Mutations in a minibinder directed at ArdA

The target is the antirestriction protein ArdA.

Target sequence: MSVTLSANYTEIFDTETVEKIDELLEENYALDDMLQFIDNHSEGDFVAYYEEYVRCGEAIGYEAVDALIDEMGCVSDVQDCDERYQGCYGSTAEFAEEMVSEIYGDIPSIVVVDWEATWDSALRYDYTDCIAGYREVYFFRDC

Starting binder, 64 residues: MSRAELEALVEAVRAGDKYAAKDLRYELKDMSIEALQFIAELLGIDHAGMSRKQVRKAILKALH

A model of the two together, with the target as the first chain:
């Protein structure tokens, strides 16, 4: 039998953290999800960013938000990440081709473009590639 | 990337070069634990007892 951390969280965490948990419980957030987030990151990250994390995860998918946090190493980068999200692509080259097409229109079929070189020389200075697995790369515009 | 090139890159990042910072973050994706430990030492990060993932995360936080 487990006594859930829900029964003991008021004795484990700082006052500010407990107050935030209690506030969010009243707003129908799930305790287990909050506790898992604190375990994955920290109490400070929870107090500062959990609501934004959930908002973004619901908007663009938690896999994309988690990939961004892992790539950047800081939970704070979730702030407004739904507005910066560009999509999931199989590679940086595929992203580069799509992005250039959106900005400048389609490339004439007789032109051969080195899309990986286009990414390496230019686009990677304006975008972040967050690799989550084989052919599963989440892209975000830099702030 | 050579140790000398890494030292130059870290020096540029400390000087506020935003392109160097982006280049360094990009290089971190595939670095061995030994290379990460070298960068950590250049940044003054104590890496004792840390895994590869932990060292990388500490470097990223220091660059943030």
């Amino acid at each position: 039998m487990s006594v859930t951390l829900s029964a003991n969280y008021t004795e484990i965490f700082d006052t500010e953290t407990v107050e935030k948990i209690d506030e969010l419980l009243e707003e129908n957030y799930a305790l287990d999800d909050m506790l898992q987030f604190i375990d994955n990151h920290s109490e400070g990250d929870f107090v500062a960013y959990y609501e934004e994390y959930v908002r973004c995860g619901e908007a663009i998918g938690y896999e994309a938000v988690d990939a961004l946090i892992d790539e950047m190493g800081c939970v704070s980068d979730v702030q407004d990440c739904d507005e910066r999200y560009q999509g999931c692509y199989g590679s940086t080259a595929e992203f580069a081709e799509e992005m250039v097409s959106e900005i400048y229109g389609d490339i004439p079929s007789i032109v051969v473009v080195d899309w990986e070189a286009t990414w390496d020389s230019a686009l990677r200075y304006d975008y972040t590639d967050c690799i989550a697995g084989y052919r599963e790369v989440y892209f975000f515009r830099d702030c | 990337m050579s140790r000398a090139e890494l030292e130059a890159l870290v020096e540029a990042v400390r000087a506020g070069d935003k392109y160097a910072a982006k280049d360094l973050r990009y290089e971190l994706k595939d670095m061995s634990i030994e290379a990460l430990q070298f960068i950590a030492e250049l940044l003054g990060i104590d890496h004792a007892g840390m895994s590869r993932k932990q060292v990388r995360k500490a470097i990223l936080k220091a660059l943030h």

All structures and binding effects described here are computed predictions, and none has been measured.

Round 1. Predicted binding by the K29V+R56H+K57H variant falls far short of the starting design's. In helix 2, K29 forms salt bridges with target E71 and D129; in helix 4, R56 pairs with E71 and hydrogen-bonds to the target backbone at D70 and E71. None of the replacements keeps a steady contact. Removing positive charge from this acidic patch is the likely cost, and the starting sequence remains the working design.

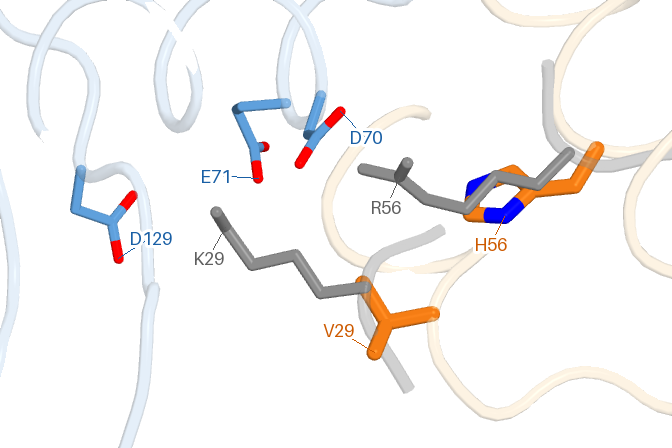
K29V and R56H near target D70, E71 and D129, with old side chains gray, new ones orange and target residues blue. Each close-up shows one of several predicted models, with close polar atoms joined by dashes; the description keeps to bonds found in a majority of the models.

Round 2. With Y19H+L28M+K57R in place, the target is predicted to be engaged better than by the working design. H19 rests on target Y125 as the tyrosine did, and position 28 stays out of contact. Whereas K57 only grazes target G73, R57 packs against it and hydrogen-bonds to its backbone and to target H41. Arginine is a plausible but unisolated source of the gain. All three mutations are carried forward.

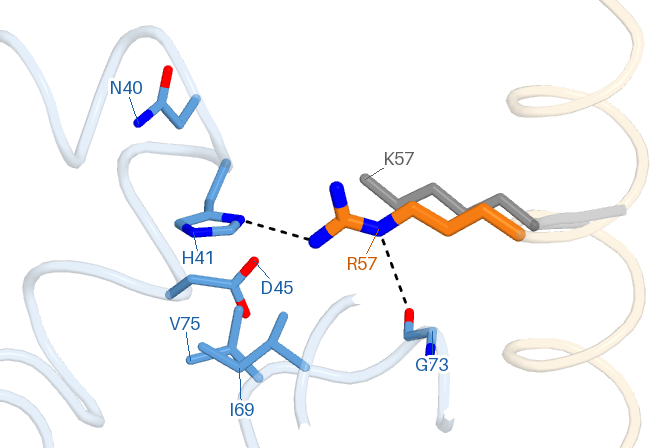
K57R with target N40, H41 and G73.

Round 3. The R25E+K53R+R56N variant is expected to bind far less tightly than the working design. No reliable complex is obtained, so its contacts are unknown. Binder R25 and R56 both pair with target E71, and replacing them with an acid and a neutral amide probably spoils that charge match. K53 makes only glancing contact with target D70.

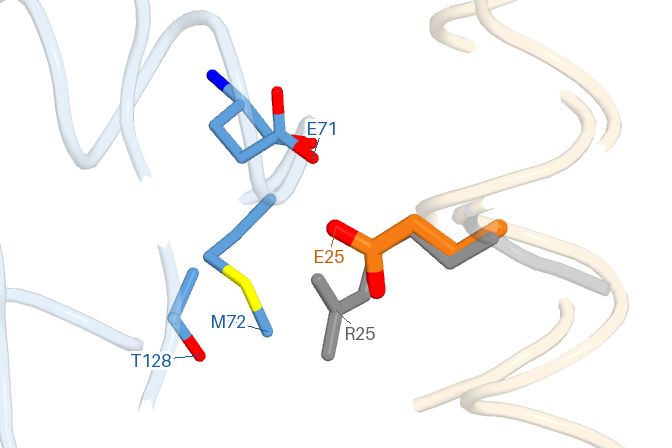
R25E near target E71 and M72, with the variant laid onto the earlier design's pose.

Round 4. For K22R+R57A, the prediction is much looser binding than the working design's. K22, in helix 2, hydrogen-bonds to target T128 and the backbone of R124 and Y127. Arginine keeps the salt bridge to target D142 but trades those bonds for one to the Y125 backbone, while A57 loses touch with the target. Either change could be responsible.

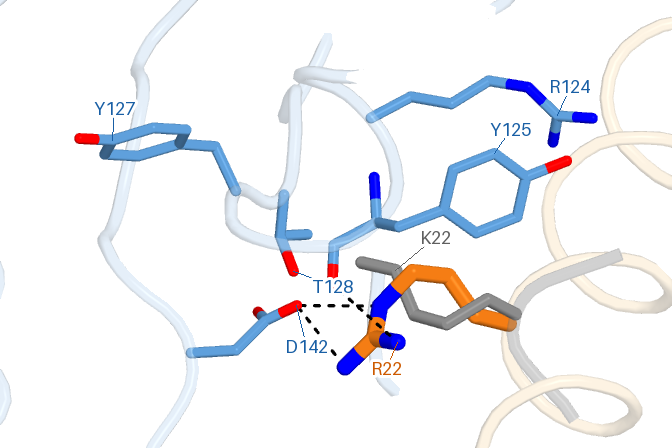
K22R among target R124, Y125, Y127, T128 and D142.

Round 5. If D23N+Y26H+R56D is tested, it is expected to come out far behind the working design. Its placement on the target is too uncertain to read. The mutations remove the charge with which D23 pairs with target R124, replace the tyrosine that hydrogen-bonds to target W119, and put an acid where R56 faces target D70 and E71, probably causing repulsion.

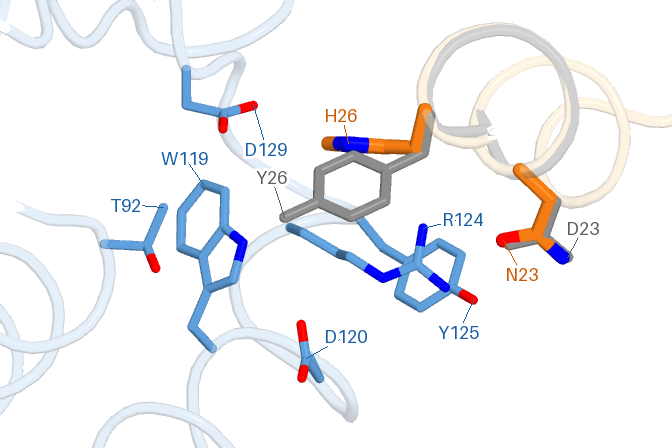
Y26H and D23N near target W119, R124 and Y125, with the variant superposed on the earlier design's pose.

Round 6. Carrying H19R, the binder is essentially unchanged in predicted binding. Arginine lies against target Y125, as histidine and tyrosine do, suggesting that this contact accepts varied side chains. The working design keeps H19.

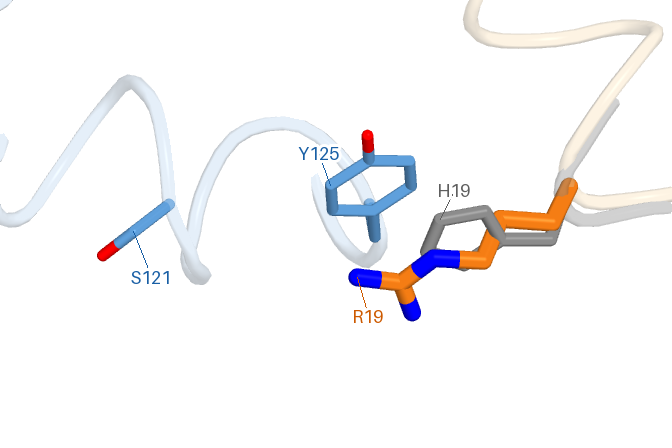
H19R beside target S121 and Y125.

Round 7. Predicted binding by the R56K+L60T variant trails the working design's by a wide margin. Lysine preserves the charge but scarcely reaches target E71 and loses arginine's backbone hydrogen bonds. In helix 4, T60 exchanges leucine's packing on target M72 and G73 for a hydrogen bond to the M72 backbone. New salt bridges from binder K53 and R57 to target D70 evidently do not compensate.

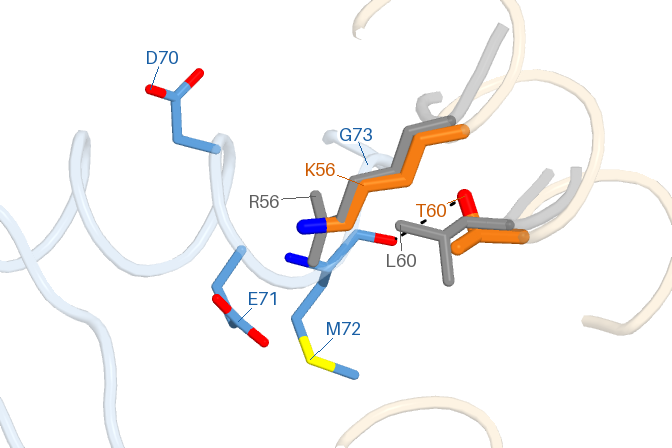
L60T and R56K beside target D70, E71, M72 and G73.

Round 8. With Y26F+R56D+R57K in place, modelled engagement is far worse than with the working design. No dependable pose emerges. An aspartate at 56 again confronts the target's acids, although the loss of the Y26 hydroxyl and the R57 guanidinium group may also contribute.

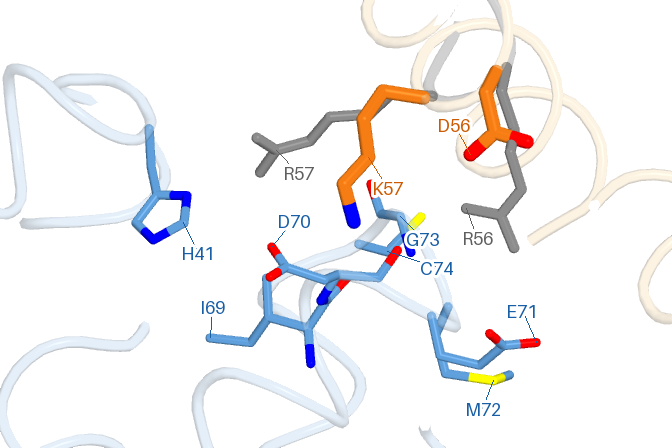
R57K and R56D near target H41, D70, E71 and G73, with the variant placed in the earlier design's pose.

Round 9. The R25N variant is predicted to bind less tightly than the working design. From helix 2, arginine forms a salt bridge with target E71 and packs on M72, whereas asparagine holds neither contact. The position appears to need length, positive charge or both.

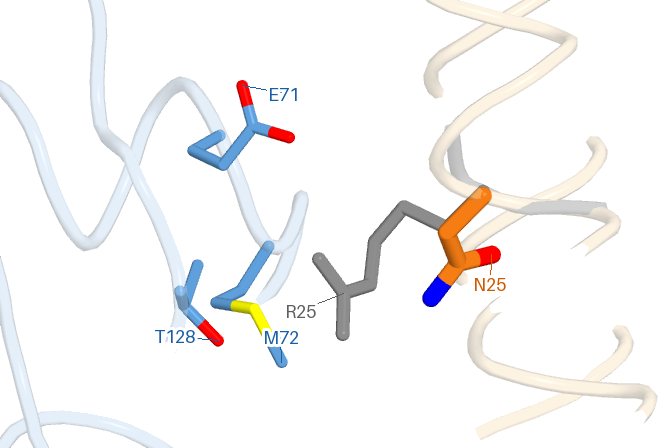
R25N near target E71, M72 and T128.

Round 10. For K22M, the computed result is looser binding than the working design's. Methionine still packs on target Y125 but cannot replace lysine's hydrogen bonds or its salt bridge to D142. The buried length of the side chain thus seems insufficient without its charged tip.

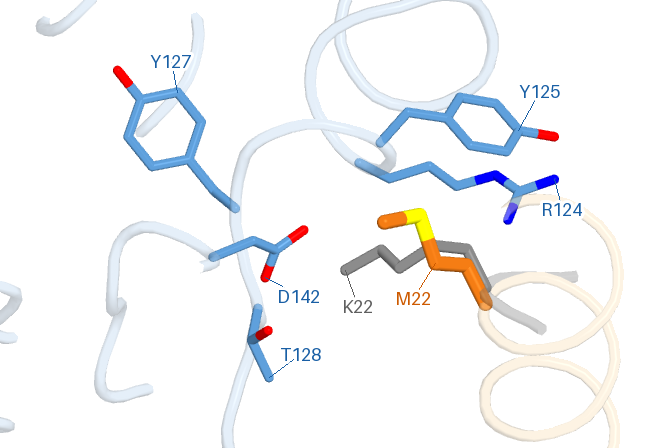
K22M with target Y125, Y127, T128 and D142.

Round 11. If H64Q is tested, it is predicted to finish far behind the working design. At the binder's C terminus, histidine packs on target C74 and hydrogen-bonds to D77; glutamine keeps only the packing. The ring may present its donor at a better angle, though the lost bond hardly explains so large an effect.

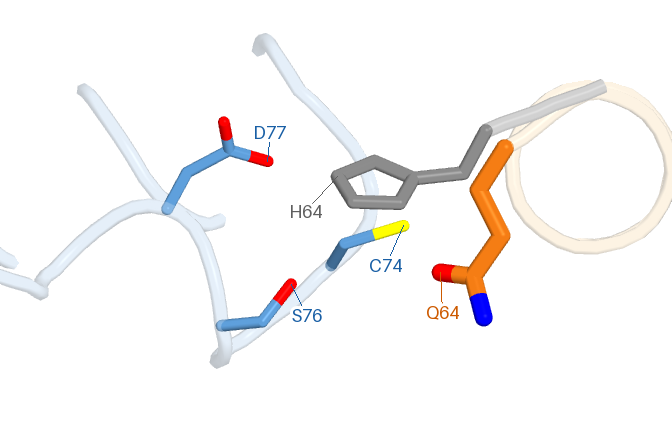
H64Q beside target C74, S76 and D77.

Round 12. Carrying K29N+K61Y, the binder is impaired in predicted binding relative to the working design. N29 gives up the salt bridges to target E71 and D129, while Y61, in helix 4, packs on target C74 as lysine does. The lost charge pairs are the likelier cause, despite a new hydrogen bond from binder Y26 to target D129.

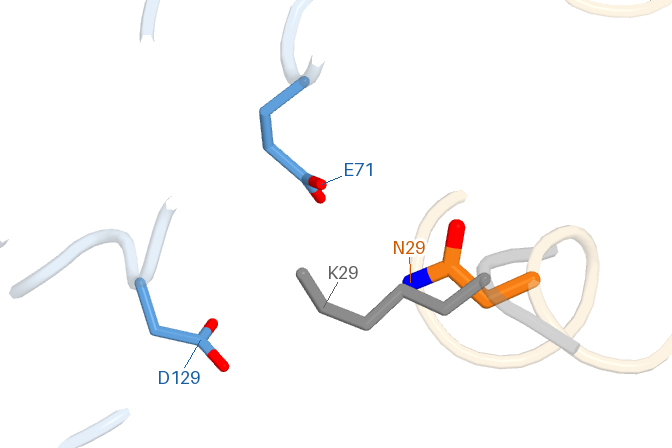
K29N near target E71 and D129.

Round 13. Computed binding by the L60Y variant lags far behind the working design's. Tyrosine still packs on target M72 and G73, but binder R56 loses its hydrogen bond to the target's D70 backbone. The bulkier ring may disturb the fit of helix 4.

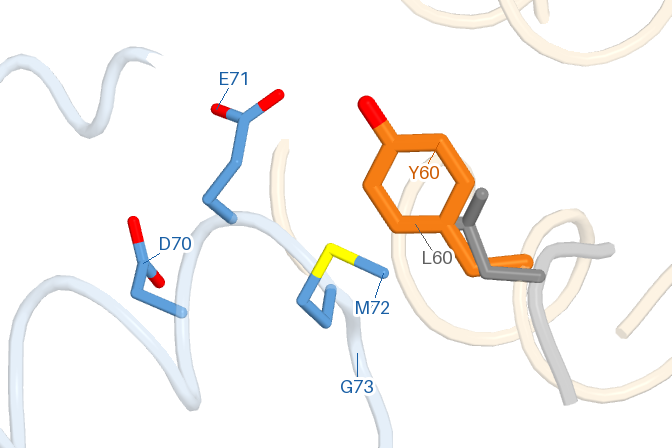
L60Y against target D70, E71, M72 and G73.

Round 14. With D23Y+R56K in place, the target is predicted to be held far more weakly than by the working design. Y23 abandons aspartate's salt bridge to target R124 and its contacts with Y125, and K56 finds no stable partner. Binder H19, R57 and K61 also lose their packing, suggesting that both helices loosen.

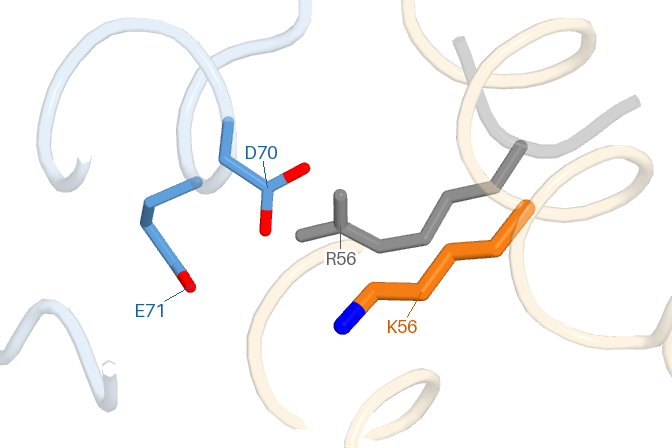
R56K near target D70 and E71.

Round 15. The D23R+Y26K+K29R variant is modelled as binding less tightly than the working design. R29 retains lysine's bonds and adds packing on target I131, but K26 only brushes target D120, and R23 loses touch, perhaps repelled by target R124. Binder K22 also loses its contacts with target Y125 and T128, and R56 its salt bridge to target E71.

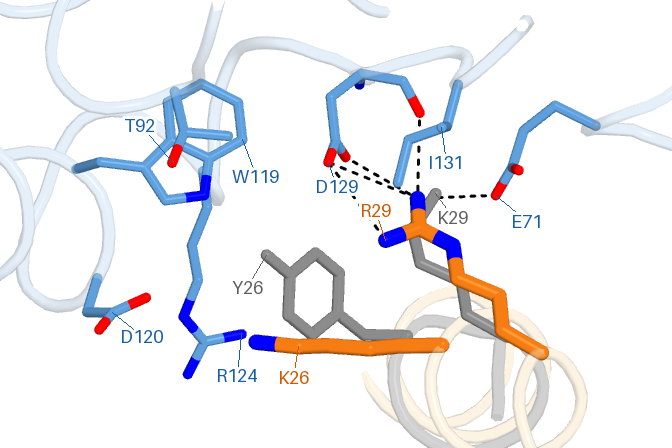
K29R and Y26K with target E71, D120, R124, D129 and I131.

Round 16. For K61Q, the prediction is tighter binding than the working design's. Glutamine keeps the packing on target C74 and adds a hydrogen bond to the G73 backbone. A neutral amide apparently suits this uncharged stretch of loop, where lysine forms no salt bridge. Q61 joins the working design.

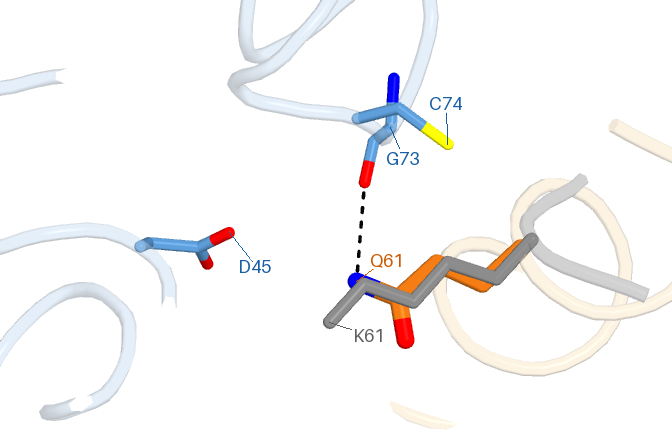
K61Q beside target G73 and C74.

Round 17. If R56F is tested, it is expected to fall far behind the working design. Phenylalanine can neither pair with target E71 nor donate hydrogen bonds, and it makes no lasting contact. Binder K29 and R57 lose hydrogen bonds too. This lone mutation supports the inference that losing R56 hurt the earlier combinations.

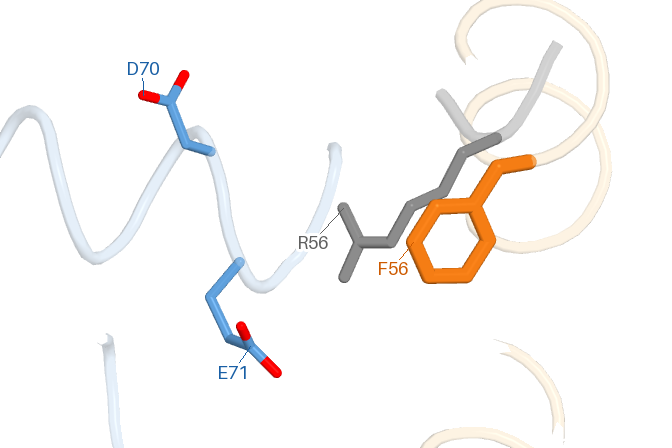
R56F near target D70 and E71.

Round 18. Carrying Y26K+K29R, the binder is improved in predicted binding over the working design. K26 exchanges tyrosine's hydrogen bond to target W119 for a salt bridge with D120, and packs on target R124 despite their like charges. R29 keeps the bridges to target E71 and D129 and reaches I131. Binder R57 sheds its hydrogen bonds, so these seem dispensable here. Both mutations are kept. The contrast with round 15 points to D23R as the liability there, although position 61 also differs.

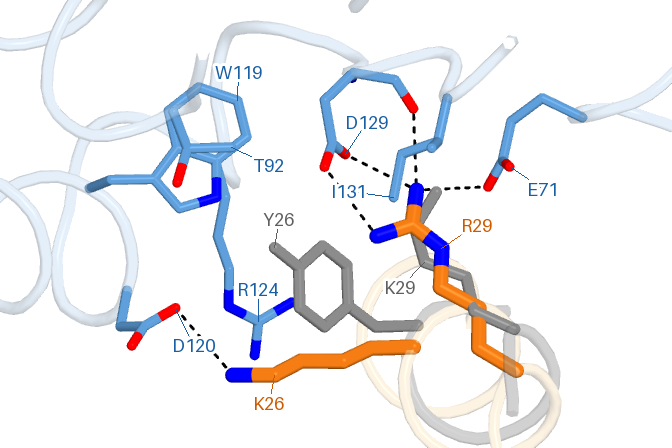
K29R and Y26K among target E71, D120, R124, D129 and I131.

Round 19. Predicted binding by the K26Y+Q61E variant trails that of the working design. Y26 hydrogen-bonds to target D129 but forfeits the bridge to D120, and E61, lacking an amide donor, loses the bond to the target's G73 backbone. Binder R29 also leaves target I131, and R56 loses its salt bridge. Blame cannot be divided, and neither mutation is kept.

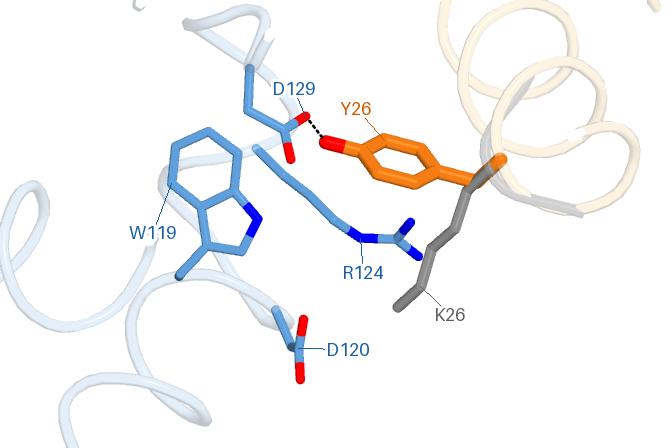
K26Y near target W119, D120, R124 and D129.

The best design is that of round 18, which carries Y19H+Y26K+L28M+K29R+K57R+K61Q and is predicted to bind far better than the starting design.

Final sequence: MSRAELEALVEAVRAGDKHAAKDLRKEMRDMSIEALQFIAELLGIDHAGMSRKQVRRAILQALH

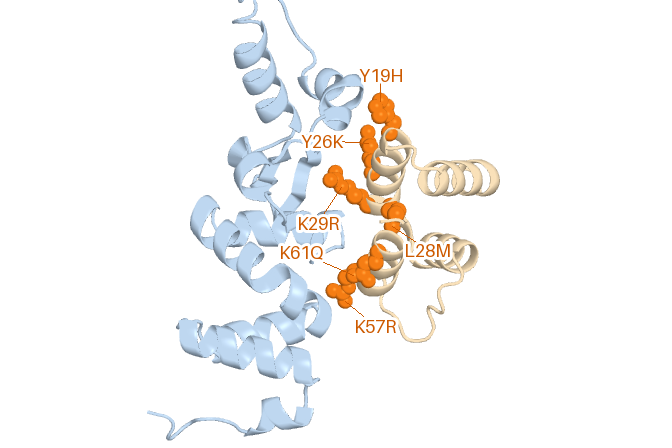
The final complex, with the target pale blue, the binder pale orange and side chains that differ from the start as orange spheres.

The predictions favor a binder that meets ArdA's acidic residues with long, basic side chains. On helix 2, these are K22 for target D142 and the neighboring backbone, R25 for target E71, and the pair K26 and R29 for target D120, E71 and D129. Binder position 23 is the exception, where aspartate complements target R124. Position 19 is comparatively tolerant.

Along helix 4 and the C terminus, the predictions favor R56 at target D70 and E71, the moderately sized hydrophobic L60 on target M72 and G73, the amide of Q61 at the target's G73 backbone, and H64 at target C74, S76 and D77. Binder R57 adds packing on target G73. They disfavor uncharged replacements at binder positions 22, 25 and 29, an aromatic ring at 60, glutamine at 64 and, most consistently, replacing R56, even with lysine.